Sequence changes in a nanobody against a thioredoxin-like fold domain-containing protein from Candidatus Saccharibacteria

Target sequence: MRAVVIYKERSDHAREVDDYMRDYTRQTGKRLEVIDPDSRDGADFCRVYDVVEYPTILALSDDGQVLKQWRGRPLPVIGQVGYYG

Starting nanobody, numbered sequentially: DVQLVESGGGLVQAGGSLRLSCAASGFTFSKSVMYWGRQAPGKGREWVSGITNGNKILAYASSVKGRFTISRDNAKNTLYLQMNNLKPEDTALYYCARMEPDFRSGRLRILYHWGQGTQVTVSS

A model of the two together, with the target as the first chain:
Amino acid sequence: MRAVVIYKERSDHAREVDDYMRDYTRQTGKRLEVIDPDSRDGADFCRVYDVVEYPTILALSDDGQVLKQWRGRPLPVIGQVGYYG
Amino acid sequence: DVQLVESGGGLVQAGGSLRLSCAASGFTFSKSVMYWGRQAPGKGREWVSGITNGNKILAYASSVKGRFTISRDNAKNTLYLQMNNLKPEDTALYYCARMEPDFRSGRLRILYHWGQGTQVTVSS
């Protein structure tokens, strides 16, 4: 399992997500994987996984199935995401 | 190894129909996100439609919406594309693909596995 965050680094939500990722690593010892939806591969990912709102956090199985999704704000409690990541 | 073998292409007159098939092997088909793409002569690859492992249909390209239908049969490891009311602009090499996200390089990469394709030619 892995947890990923999809957000735009040049956005009004970027600081909140950056702070969240720092806190996530501090509390869990784990790192959220980042997907840039404006990158070529990130745009394809968002199309396939139906990601239309930012920020979005996905929990993925090893074969890429969506196990859990948290769309938009507020960002989920870190412990909920840390279970997957 | 992943293998994807497309079939069902051919020559058809405008307004006609074709059903494409994609036989899959070398991976767990029932757990994979699959899609159809096409490439017209002298153009880049165009995404047509996708389908999740849960049979949720991902968006169709606007140029084919209402005319094409994606489906899958997990028992037969086969992906389908039903193409109705075909137009000359639908002429292309049609290929199926498996899309696998890969994070091993420290950032997202998409690993595509695709077949050789099947030619669809629509005459006016």

All structures and effects were computed, not measured by experiment.

(1) The Lys31His/Met99Ala/Pro101Ser/Phe103Gln mutant was predicted to bind far less strongly than the starting design. In the binder's CDR3, Met99 had rested on target Asp44 and Val48, Pro101 on Phe45, and Phe103 on Arg2, Val4, Glu33 and Ile35; CDR1 Lys31 had met target Asp63. The mutant could not be placed reliably. Lost hydrophobic contact was a plausible cause, but no change was isolated.

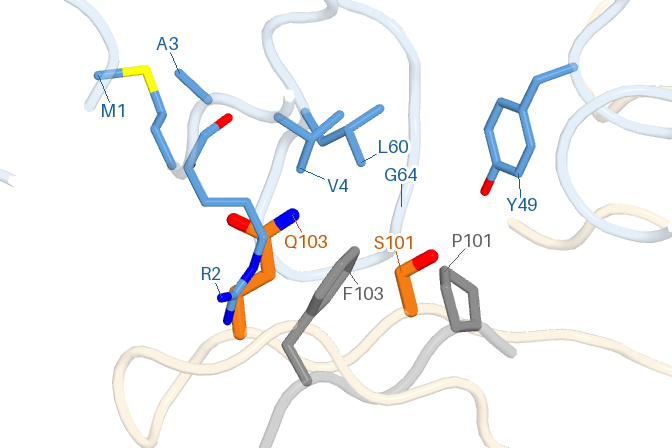
Phe103Gln/Pro101Ser overlaid on the earlier pose, with old side chains gray, new ones orange and target residues, including Arg2, Val4 and Tyr49, blue. In every panel, a dashed line is a polar contact in that particular model; only those that persist from model to model count as bonds in the text.

(2) After Asn53Pro, predicted affinity held. Proline lay against target loop residue Gln65 as asparagine had, suggesting that this CDR2 contact did not need an amide. The starting design remained the running best.

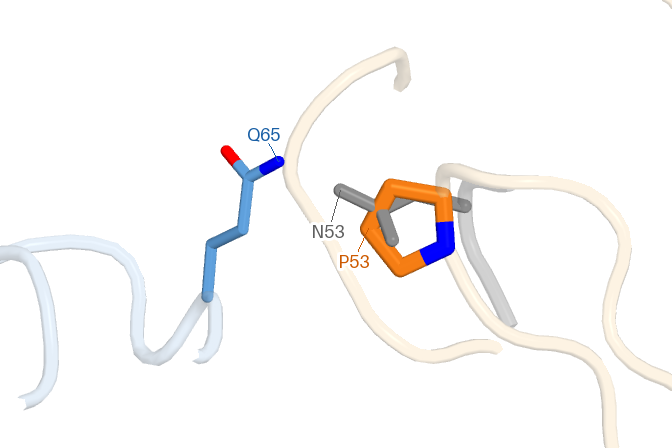
Asn53Pro beside target Gln65.

(3) When Tyr112Thr was introduced, modelled binding declined. CDR3 Tyr112 had hydrogen-bonded to Asp44 on the target helix. Threonine also carries a hydroxyl but was probably too short to reach, although the mutant's pose was uncertain.

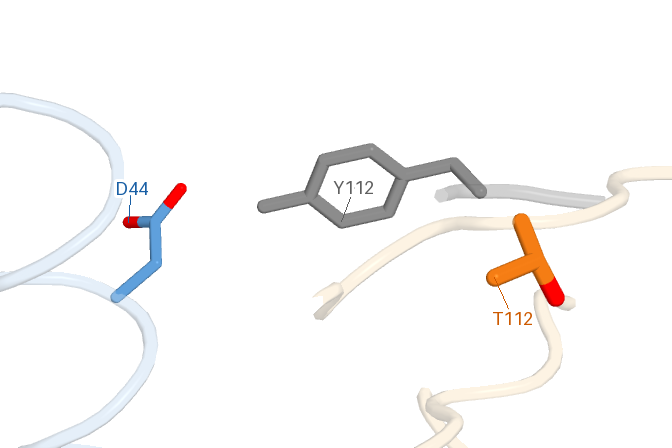
Tyr112Thr overlaid on the earlier pose beside target Asp44.

(4) In the presence of Lys56Asp, computed binding appeared unaffected. Reversing this CDR2 charge removed a salt bridge to target Asp50, and binder Leu58 left target Val48. New contacts may have compensated: binder Val33 reached target Tyr49, and binder Thr52 reached both Val48 and Tyr49. The change was not kept.

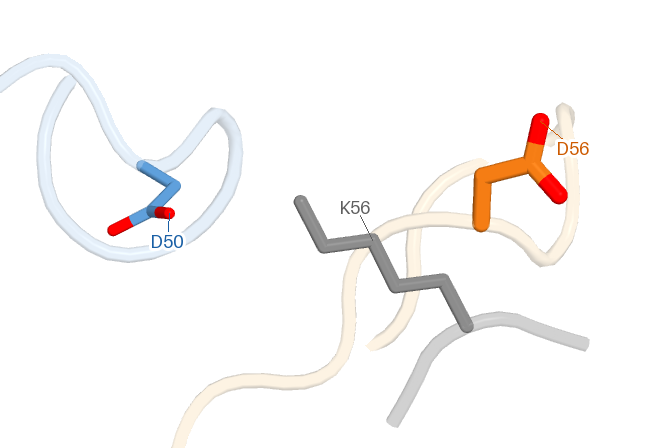
Lys56Asp beside target Asp50.

(5) Leu58Phe/Met99Tyr/Phe103His/Tyr112Arg was predicted to be detrimental. It put bulky rings at binder positions 58 and 99, which had touched target Val48, made the ring facing the target strands more polar, and removed the tyrosine bonded to target Asp44. No dependable pose emerged, and the effects could not be separated.

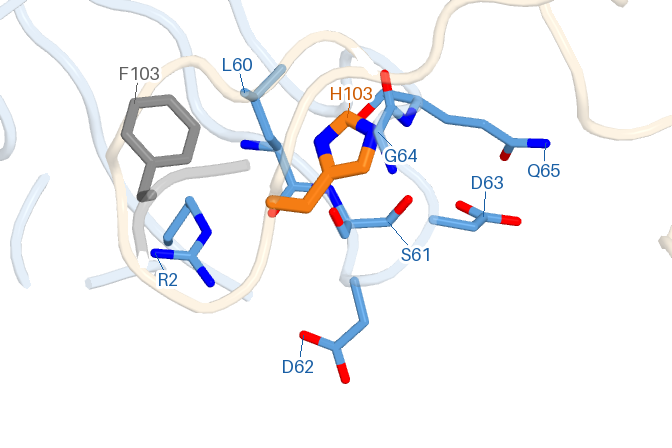
Phe103His overlaid on the earlier pose near target Arg2, Leu60 and Asp63.

(6) Given Arg109Trp, predicted binding dropped. CDR3 Arg109 had only grazed target Asp41, and the mutant's placement was unresolved, so the contacts did not explain the loss. A positive charge may have suited this acidic part of the helix better than a large neutral ring.

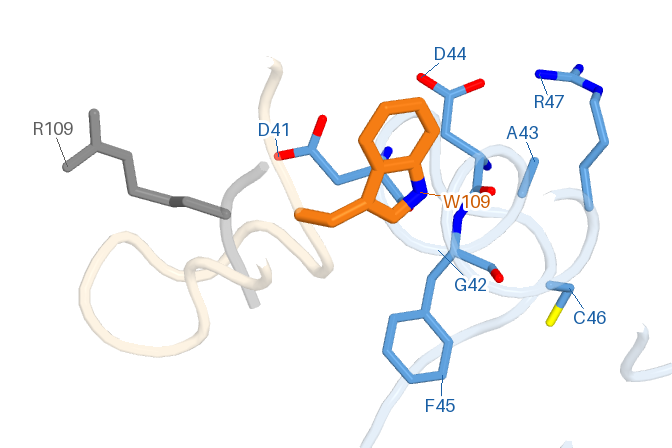
Arg109Trp overlaid on the earlier pose along target Asp41 to Arg47.

(7) The Phe103Arg mutant was predicted to bind less strongly than the running best. Binder Phe103 had covered a target strand surface that included hydrophobic Val4 and Ile35. Arginine probably suited that surface poorly and risked repulsion from target Arg2, despite nearby Glu33, but no reliable pose was available to check this.

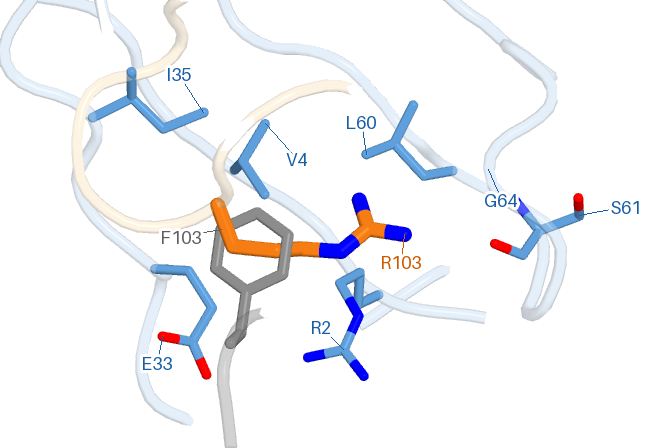
Phe103Arg overlaid on the earlier pose near target Arg2, Val4, Glu33 and Ile35.

(8) As a result of Leu58Lys, predicted affinity increased. CDR2 Leu58 had leaned on target Val48, whereas lysine found no lasting partner. The binder shifted, bringing its Thr52 and Ile57 onto target Tyr49 and its Asn53 into a hydrogen bond with the target Asp63 backbone, while its Lys56 lost the salt bridge to Asp50. The benefit presumably came from this repositioning. The mutant became the running best.

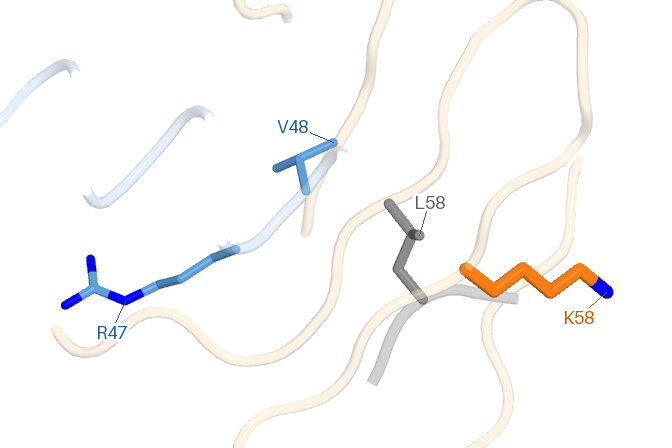
Leu58Lys beside target Arg47 and Val48.

(9) When Lys31Arg/Leu108Val/Arg109Asp/Ile110Leu was introduced into the running best, modelled binding declined sharply, with no trustworthy pose. Binder Leu108 and Ile110 had both contacted target Asp41 and Phe45, while binder Lys31 and Arg109 had been peripheral. Shortening residue 108 or placing an acid near target Asp41 may have contributed, but neither was tested alone.

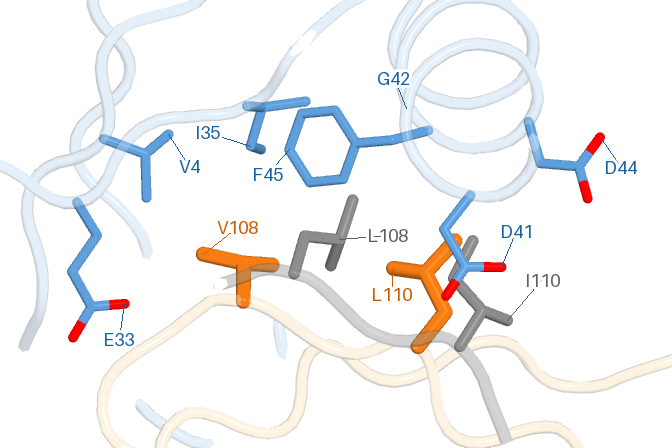
Leu108Val/Ile110Leu near target Ile35, Asp41 and Phe45.

(10) In the presence of Phe103Asn, computed binding appeared greatly diminished. The binder's ring had spanned target Arg2, Val4, Glu33, Ile35 and Leu60, and the mutant had no well-defined pose. Since small, polar asparagine and long, charged arginine both fared poorly, this site seemed to prefer a large hydrophobic group.

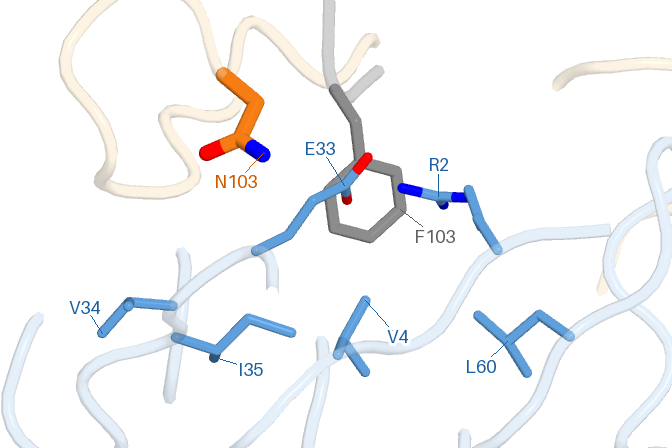
Phe103Asn near target Arg2, Val4, Glu33, Ile35 and Leu60.

(11) Pro101Phe was predicted to be highly beneficial. Proline had only brushed target Phe45 and Tyr49, whereas phenylalanine settled against both, probably filling out an aromatic cluster. Further along CDR3, Gly106 and Leu108 gained backbone-to-backbone hydrogen bonds with target strand residue Val34. Some contact between binder Val33, Leu108 and Ile110 and the target helix was lost. The change was carried forward.

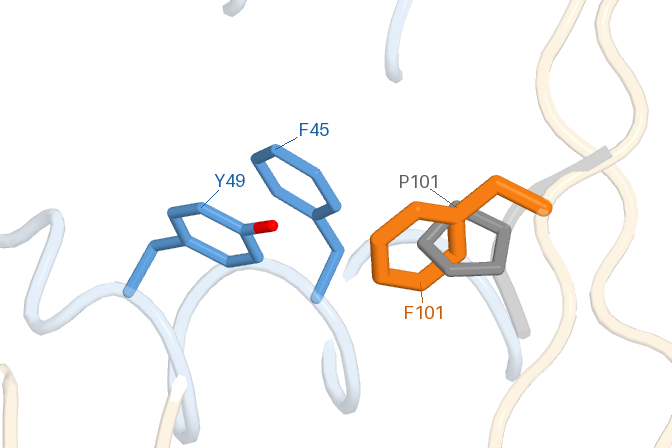
Pro101Phe beside target Phe45 and Tyr49.

(12) Given Lys31Arg/Val33Ala/Asn53Pro/Asn55Gly, predicted binding rose. Binder Arg31 kept the contact with target Asp63 and added a salt bridge, while Ala33 gave up target Tyr49 and only skimmed Val48. Binder Pro53 lay against target Asp63 and Gly64, and the asparagines' hydrogen bonds to that loop's backbone disappeared. Binder Tyr112 also gained a hydrogen bond to target Asp41. This mutant could not apportion credit, and all four changes entered the running best.

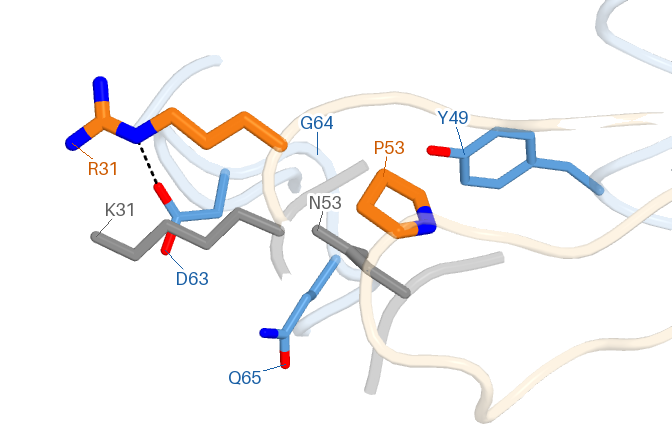
Asn53Pro/Lys31Arg near target Tyr49, Asp63, Gly64 and Gln65.

(13) The Gly54Ala/Phe103Ser/Gly106Gln/Leu108Thr mutant was predicted to bind far less strongly than the running best, and its orientation was uncertain. Binder Gly54 had scarcely met the target, but Phe103 had covered its strands, Leu108 had touched its Ile35 and Phe45, and Gly106 and Leu108 had paired with its Val34 backbone. The polar replacements plausibly disrupted this CDR3 surface.

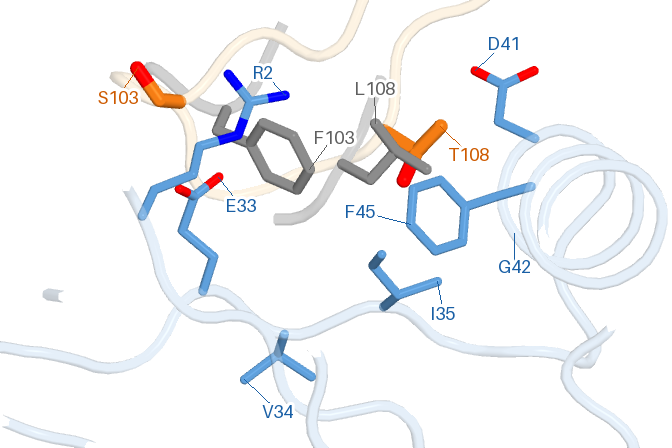
Leu108Thr/Phe103Ser near target Arg2, Val34, Ile35 and Phe45.

(14) As a result of Ala33Val, predicted affinity decreased. This CDR1 reversion isolated one change from mutant 12 and supported alanine in this background. Valine touched target Val48 and Tyr49 more fully than alanine did, so lost contact was not the explanation; its branched side chain may have hindered close seating on the helix.

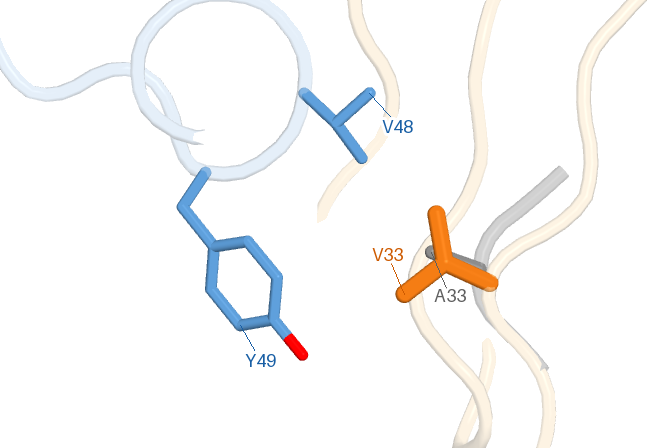
Ala33Val beside target Val48 and Tyr49.

(15) When Thr52Leu was introduced, modelled binding declined steeply. Leucine kept threonine's contact with target Tyr49 and added Val48, but binder Pro53 lost target Gly64 and binder Ile57 lost Tyr49. The larger side chain probably pushed its CDR2 neighbours away from the target.

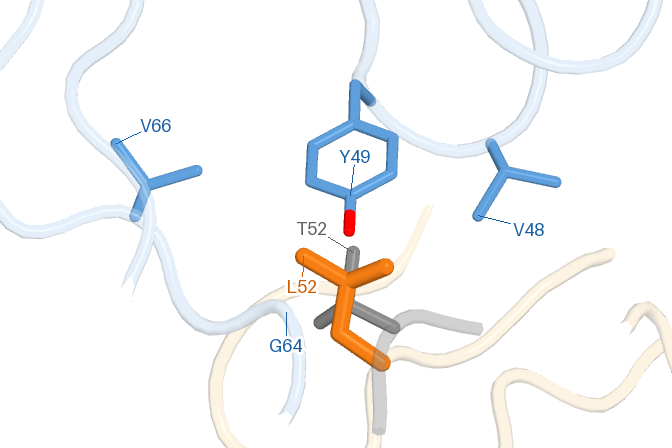
Thr52Leu near target Val48, Tyr49, Gly64 and Val66.

(16) In the presence of Ser30Thr/Gly106Gln/Leu108Phe/Ile110Leu, computed binding appeared greatly diminished. Binder Thr30 and Leu110 behaved like their predecessors, and Phe108 added contacts with target Asp41 and Gly42. However, binder residues 106 and 108 lost their backbone bonds to target Val34, Phe101 left target Tyr49, and Phe103 left target Val4 and Glu33. Losing a flexible glycine and adding bulk may have distorted CDR3, outweighing contacts gained elsewhere.

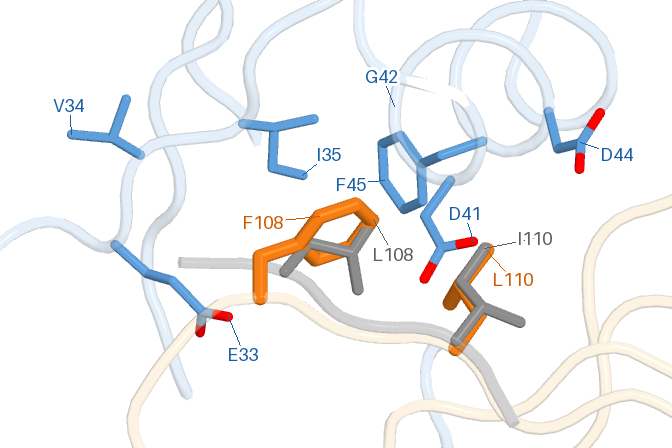
Leu108Phe/Ile110Leu near target Val34, Ile35, Asp41 and Phe45.

(17) Met99Ile was predicted to be strongly detrimental. Binder Met99 had stretched across target Asp44 and Val48, whereas isoleucine made only marginal contact with Val48. Both are hydrophobic, so methionine's length and unbranched shape probably mattered.

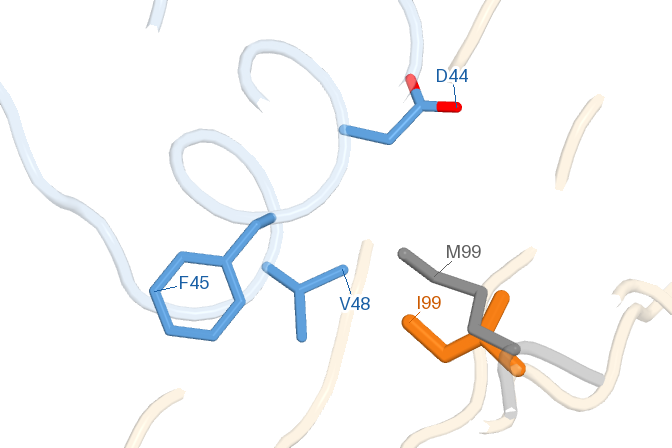
Met99Ile near target Asp44, Phe45 and Val48.

The best design overall was mutant 12, which carried Lys31Arg/Val33Ala/Asn53Pro/Asn55Gly/Leu58Lys/Pro101Phe. It was predicted to bind far better than the starting nanobody, with a confidently modelled interface.

Final sequence: DVQLVESGGGLVQAGGSLRLSCAASGFTFSRSAMYWGRQAPGKGREWVSGITPGGKIKAYASSVKGRFTISRDNAKNTLYLQMNNLKPEDTALYYCARMEFDFRSGRLRILYHWGQGTQVTVSS

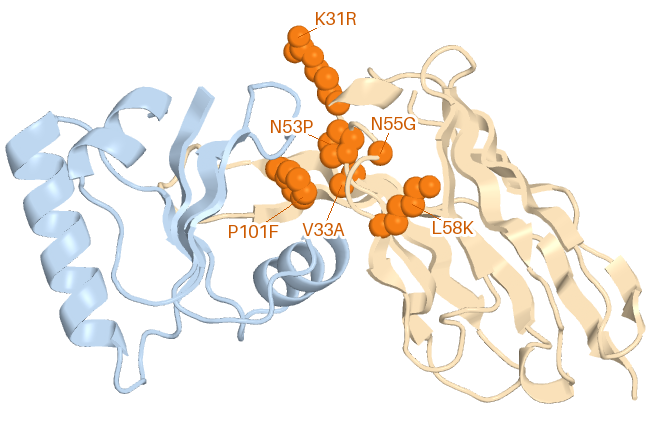
The final complex, with the target pale blue, the binder pale orange and side chains that differ from the start as orange spheres.

The predictions favored a binder whose CDR3 spanned the target's helix and strands with well-fitted hydrophobic groups: long, flexible Met99 on target Asp44 and Val48, aromatic Phe101 on Phe45 and Tyr49, Phe103 over Val4 and Ile35, and Leu108 on Ile35 and Phe45. Polar contacts surrounded this core. The backbones of binder Gly106 and Leu108 paired with target Val34, binder Tyr112 reached target Asp41 and Asp44, and binder Arg31 and Arg107 formed salt bridges with target Asp63 and Glu9, respectively.

Near target Val48 and Tyr49, the predictions favored small side chains at binder positions 33 and 52, and lysine over leucine at 58, while the salt bridge to target Asp50 appeared dispensable. They disfavored added bulk at binder positions 33 and 52, branched isoleucine at 99, polar or charged residues at 103, tryptophan at 109, a short side chain at 112, and combinations that broke the backbone pairing with target Val34.